Biochemist: How do you grip a site that sets a β-strand, with its polar backbone and greasy side chains, beside a helix carrying both kinds of charge? That is the problem facing a nanobody against the His-Xaa-Ser system protein HxsD, from Pseudomonadota.

The target: MNSTLVFDPAVYALIALEKAVYRFSDRFTCQIETTPAGLQVTLKPKRGDMSKETHQAALDDFQTEVQDQNLREKIKVETAPIRNLILAHAFSRTGLVSQ

The starting nanobody: QVQLQESGGGLVQAGGSLRLSCAASGSSLSDYYSGWYRQAPGKEREFVAGISWVGKTNYADSVKGRFTISRDNAKNTVYLQMNSLKPEDTAVYYCAVSKENILVVGNANYEGFDYWGQGTQVTVSS

The two are predicted to dock like this:
Amino acid sequence: MNSTLVFDPAVYALIALEKAVYRFSDRFTCQIETTPAGLQVTLKPKRGDMSKETHQAALDDFQTEVQDQNLREKIKVETAPIRNLILAHAFSRTGLVSQ
Amino acid sequence: QVQLQESGGGLVQAGGSLRLSCAASGSSLSDYYSGWYRQAPGKEREFVAGISWVGKTNYADSVKGRFTISRDNAKNTVYLQMNSLKPEDTAVYYCAVSKENILVVGNANYEGFDYWGQGTQVTVSS
Repeated sequence: MNSTLVFDPAVYALIALEKAVYRFSDRFTCQIETTPAGLQVTLKPKRGDMSKETHQAALDDFQTEVQDQNLREKIKVETAPIRNLILAHAFSRTGLVSQ
Repeated sequence: QVQLQESGGGLVQAGGSLRLSCAASGSSLSDYYSGWYRQAPGKEREFVAGISWVGKTNYADSVKGRFTISRDNAKNTVYLQMNSLKPEDTAVYYCAVSKENILVVGNANYEGFDYWGQGTQVTVSS
């Protein structure tokens, strides 16, 4: 009994899906595939006795994890220019004295 | 084997409402993920709404808050209540079912369903 989730690549980053899949790999055999339909994740329960209700609850948690990881990735991208500028400025000061 | 028959389409003025039905035979819908798709003239078929085995729903962003999917297991029928209709909602509407649980997130589009209905026309006039 498998679940197929498809995420819009314009909104969701592949790395966010990879991180979410890793956190759920204890319960599911997970596969990520880039397809024309989008970023496709297949989740197969490792145990055959999972109820439909437990399965759905795990999918809801997985979707929440994807959302969280995706937000974290967006924050990293949006702050990277400022962080890189700060680091470049700090390193340029250490080089000025060596003359 | 599952056979699906849509009904309830028609002509409606903008701002109006319609309720689509998808009656299934051959198997119980409680064992299937059920979804609604639509195809406007000259466009690709797109996901509209889905309902899981346990009744969890999800919607395309373009219809969220206006459309409601539901299922009546006793009647073996899936419904799509469409409110606040816009001319952009004009399309042929298809129901589809899958043994796998399906979740379409954002503007992703996925058509890997096991069985499809033949469609019902919805036309929204301004």

Structural biologist: The structures and outcomes here are all computer predictions, and real binding could differ. Numbering runs sequentially along each chain, with no antibody scheme. Initially, CDR3 pairs with the target's N-terminal strand while CDR1 and CDR2 meet the helix. Each variant is compared with the parent, the best design so far.

Biochemist: What does W53S do in the nanobody's CDR2?

Structural biologist: The modelled interface improves, and this becomes the parent. Tryptophan lay against target M1, K52 and H55, whereas serine just grazes K52. Binder N101 also trades a hydrogen bond to target Q56 for one to S3. Shedding bulk may let CDR3 settle better on the strand.

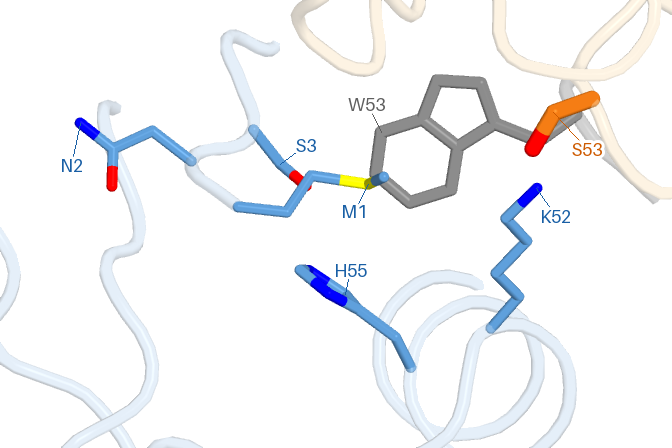
W53S near target M1, N2, S3, K52 and H55, with the old side chain gray, the new one orange and target residues blue. In every panel, a dashed line is a polar contact in that particular model; the description keeps to bonds found in a majority of the models.

Biochemist: And L103N, in CDR3?

Structural biologist: It is predicted to be very harmful, leaving no reliable pose. Leucine makes backbone hydrogen bonds with target T4 and V6 and rests against L5 and Q63. A polar amide probably suits the greasy L5 poorly.

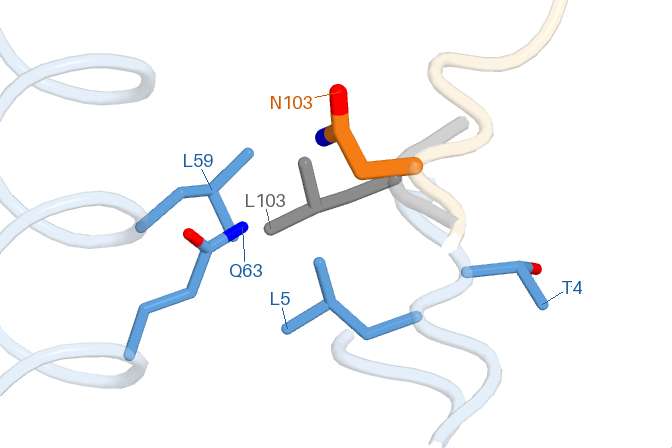
L103N beside target T4, L5, L59 and Q63.

Biochemist: What about Y110L, further along CDR3?

Structural biologist: That comes out far behind in the prediction, with no convincing placement. Tyrosine covers target T4 and V6, and leucine, though hydrophobic, may lack the flat face for that job.

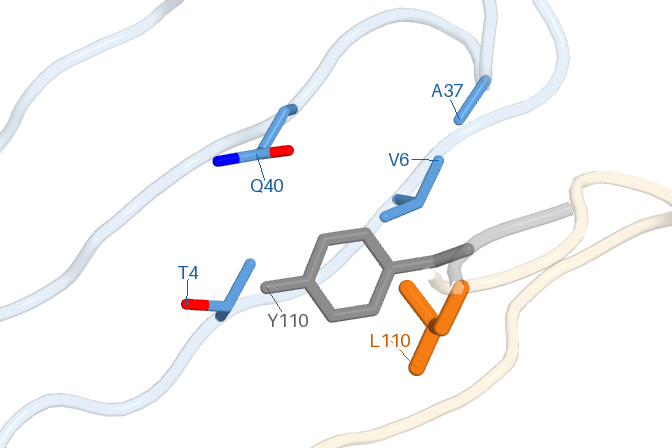
Y110L with target T4, V6, A37 and Q40.

Biochemist: How does N107G fare in the same loop?

Structural biologist: The calculation strongly disfavors it and cannot dock it with confidence. Asparagine's hydrogen bond to target D8 involves backbone, which glycine retains, so added loop flexibility is one possible cause.

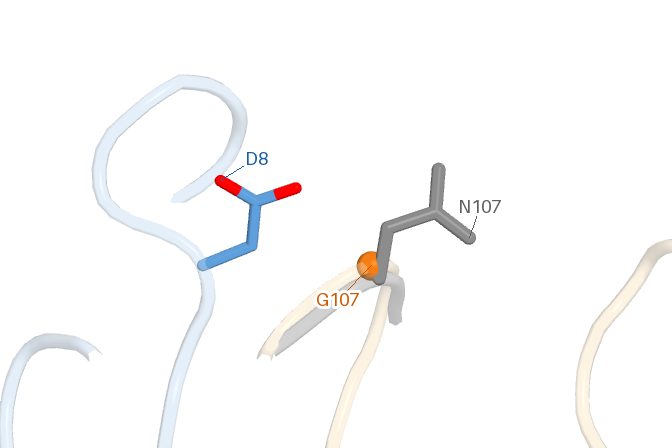
N107G next to target D8.

Biochemist: And I102S, also in CDR3?

Structural biologist: It scores far below the parent, without a dependable pose. Isoleucine only brushes target T4, so contacts explain little. Its β-branched side chain may help hold the loop extended.

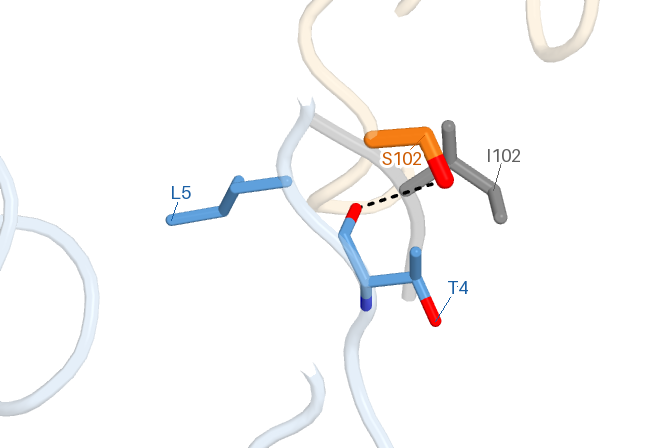
I102S near target T4 and L5.

Biochemist: What happens next door with N101G?

Structural biologist: The modelled interface deteriorates sharply, and the docking becomes uncertain. Asparagine pairs its backbone with target N2 and T4, hydrogen-bonds to S3 and lies against S3 and L59. Glycine may leave this stretch too floppy to pair.

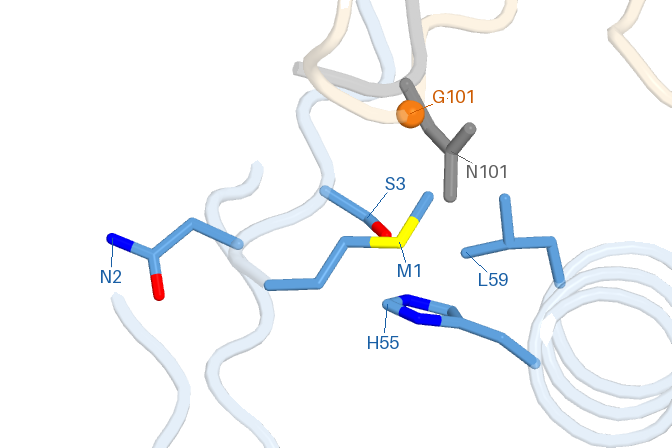
N101G among target M1, N2, S3, H55 and L59.

Biochemist: What of G106K in CDR3?

Structural biologist: It is heavily disfavored by the calculation, with no trustworthy pose. Glycine sits at the edge of target D8, which might seem to invite a positive charge. Perhaps the loop needs a backbone shape here that lysine adopts less readily.

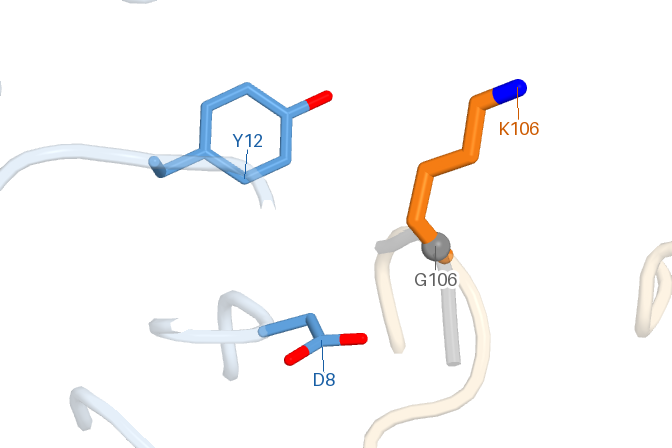
G106K near target D8 and Y12.

Biochemist: Suppose we take Y110R?

Structural biologist: That falls far behind in the prediction and finds no settled position. Arginine puts a flexible, charged chain where a ring covered target T4 and V6, probably a poor match for those uncharged neighbors.

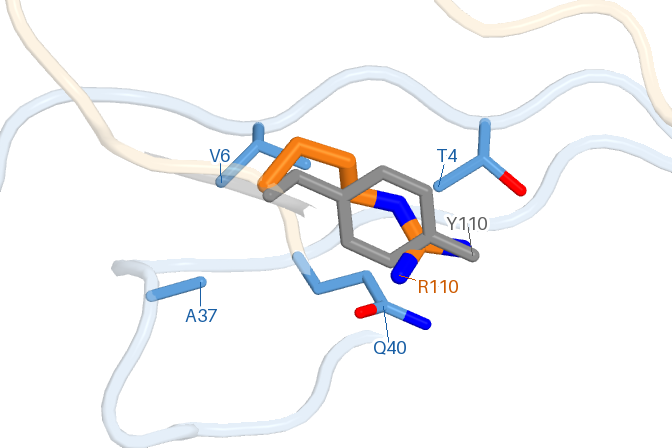
Y110R with target T4, V6, A37 and Q40.

Biochemist: And L103I?

Structural biologist: It is predicted to be harmless, about level with the parent, which stays. Isoleucine keeps the backbone bonds and the contacts with target L5 and Q63, and adds L59, while binder Y110 reaches target Q40. Set against asparagine, this suggests that hydrophobicity matters more than exact shape.

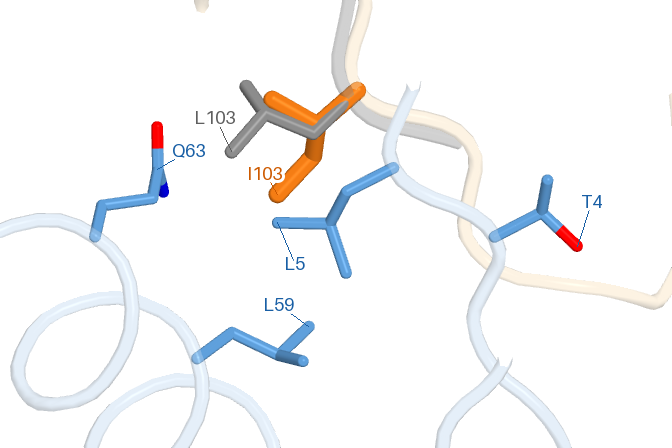
L103I beside target T4, L5, L59 and Q63.

Biochemist: What does N109V do in CDR3?

Structural biologist: It scores well below the parent, and no credible pose emerges. Asparagine makes a backbone-to-backbone hydrogen bond with target A37. Valine prefers different backbone angles, which could disturb that pairing.

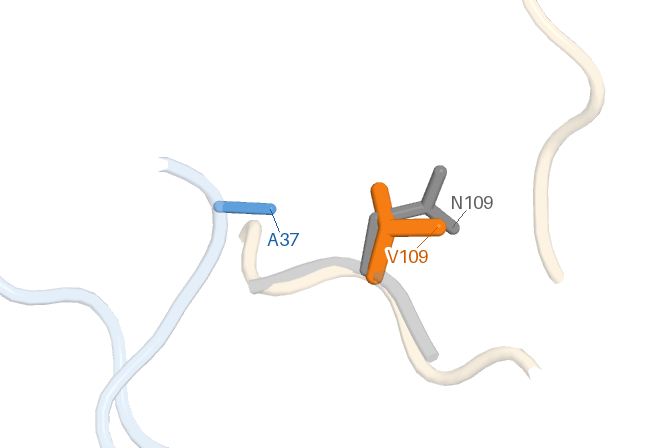
N109V next to target A37.

Biochemist: How about Y110K?

Structural biologist: The prediction is that it does great harm, again leaving the docking unresolved. Like leucine and arginine, lysine has no aromatic ring to lay over target T4 and V6.

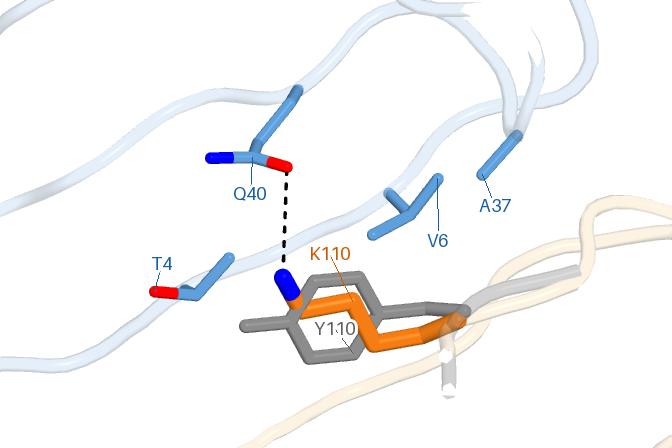
Y110K with target T4, V6, A37 and Q40.

Biochemist: And N101S?

Structural biologist: It comes out about even in the prediction, so the parent stands. Serine loses the hydrogen bond to target S3 and the contact with L59, but still touches S3 and pairs with N2 and T4. Glycine's problem therefore looks more like backbone freedom than a missing amide.

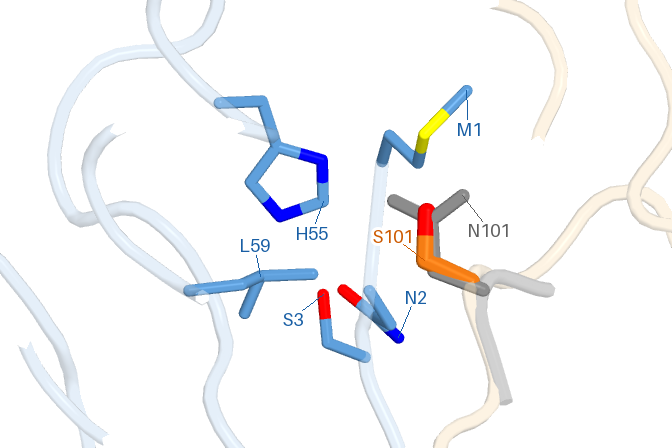
N101S among target M1, N2, S3, H55 and L59.

Biochemist: What about V104I, in the middle of CDR3?

Structural biologist: That is predicted to be helpful, and it joins W53S in the parent. Both side chains merely skim target V6, so the contacts do not explain the gain.

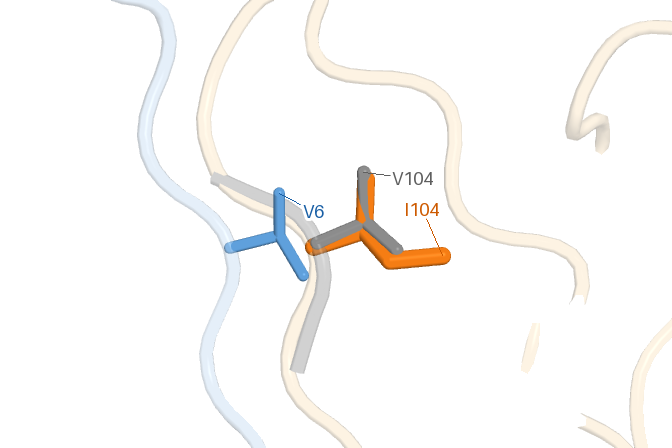
V104I near target V6.

Biochemist: Back in CDR2, what does S52Q do?

Structural biologist: The calculation favors it, and it is carried forward too. Serine's hydrogen bond to target Q56 gives way to a glancing touch. Elsewhere, binder Y110 gains target Q40 and binder V54 leaves target E53. A small repositioning may be responsible, though the cause is unclear.

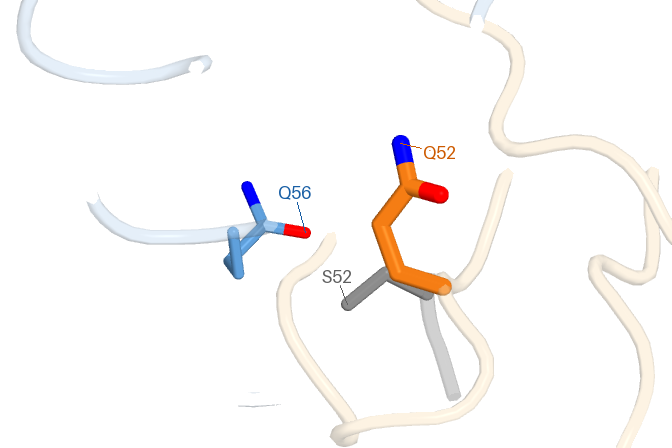
Binder swap S52Q near target Q56.

Biochemist: And D31P, in CDR1?

Structural biologist: The modelled interface deteriorates greatly. Aspartate's salt bridge to target K52 goes, and proline scarcely reaches target M1. Binder V54 loses target K52 and Q56, and binder K56 loses its salt bridge to target D60. Binder Y32, I102 and I104 gain contacts with target M1, T4 and V6, respectively, but the grip on the helix appears to slip. Either the lost charge or proline's rigidity could be responsible.

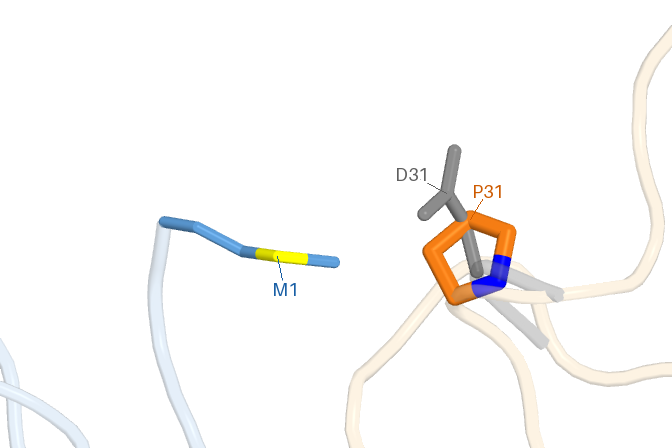
D31P near target M1, with the old binder laid onto the new pose.

Biochemist: What about reversing a CDR2 charge with K56D?

Structural biologist: It scores about the same as the parent, which is retained. Both residues lie against target Q56, but the salt bridge to target D60 becomes a close pair of like charges. That bridge apparently contributes little, perhaps because water screens it.

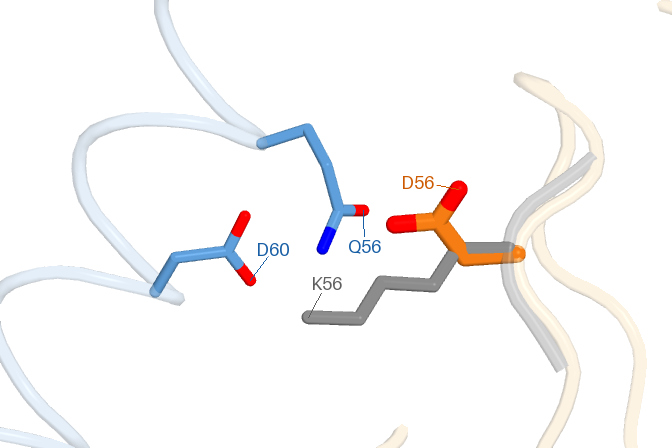
Binder swap K56D beside target Q56 and D60.

Biochemist: How does Y110H fare?

Structural biologist: It comes out behind in the prediction, though by less than the other swaps at this position did. Histidine keeps target V6 but loses T4 and Q40, while binder I104 gains contact with V6. A smaller aromatic ring seems to do only part of tyrosine's job.

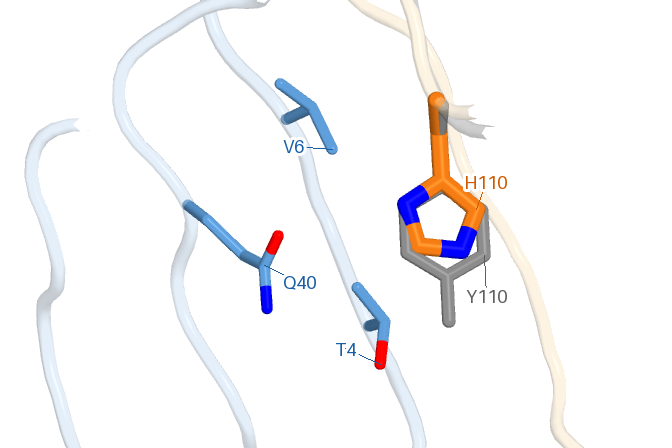
Y110H with target T4, V6 and Q40.

Biochemist: And E100S, in CDR3?

Structural biologist: It is strongly disfavored by the calculation. Glutamate lies against target N2 and hydrogen-bonds to T4, while serine makes only faint contact with M1, N2 and T4. It is probably too short to secure this end of the strand.

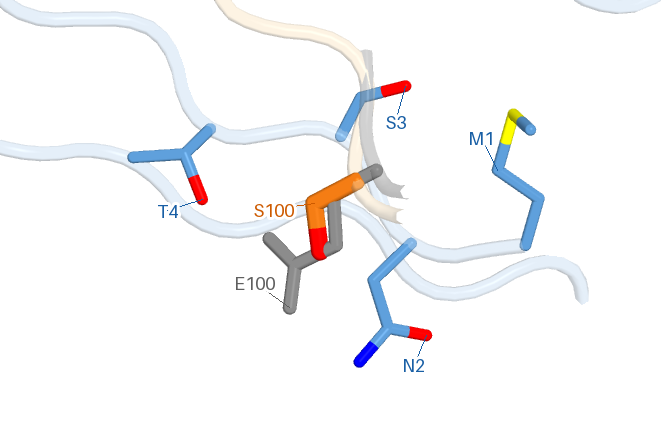
E100S near target M1, N2, S3 and T4.

Biochemist: Which design is best overall?

Structural biologist: The one carrying S52Q, W53S and V104I. It comes out far ahead of the start in the prediction, although its modelled interface is only moderately confident.

Its sequence: QVQLQESGGGLVQAGGSLRLSCAASGSSLSDYYSGWYRQAPGKEREFVAGIQSVGKTNYADSVKGRFTISRDNAKNTVYLQMNSLKPEDTAVYYCAVSKENILIVGNANYEGFDYWGQGTQVTVSS

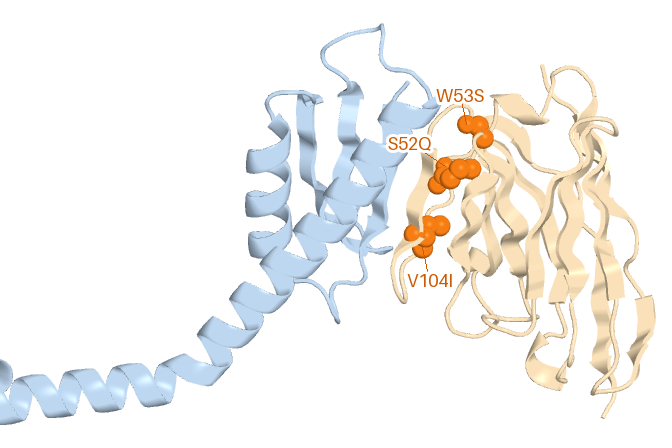
The final complex, with the target pale blue, the binder pale orange and side chains that differ from the start as orange spheres.

Biochemist: So what does this target want from a binder?

Structural biologist: The predictions favor a CDR3 that pairs with the target strand through the backbone of binder positions 101, 103 and 105. Along it, they favor a long polar glutamate at 100, asparagine or serine at 101, leucine or isoleucine at 103 against target L5, and tyrosine's broad ring at 110 over target T4, V6 and Q40. They also prefer isoleucine at 102 and 104, glycine at 106 and asparagine at 107 and 109, possibly for loop shape.

Facing the helix, they favor binder D31 opposite target K52, glutamine at binder position 52 and a small serine at 53, while binder position 56 tolerates either charge. They disfavor glycine at 101 or 107, serine at 100 or 102, a polar amide at 103, lysine at 106, valine at 109, a smaller or nonaromatic residue at 110, and proline at 31.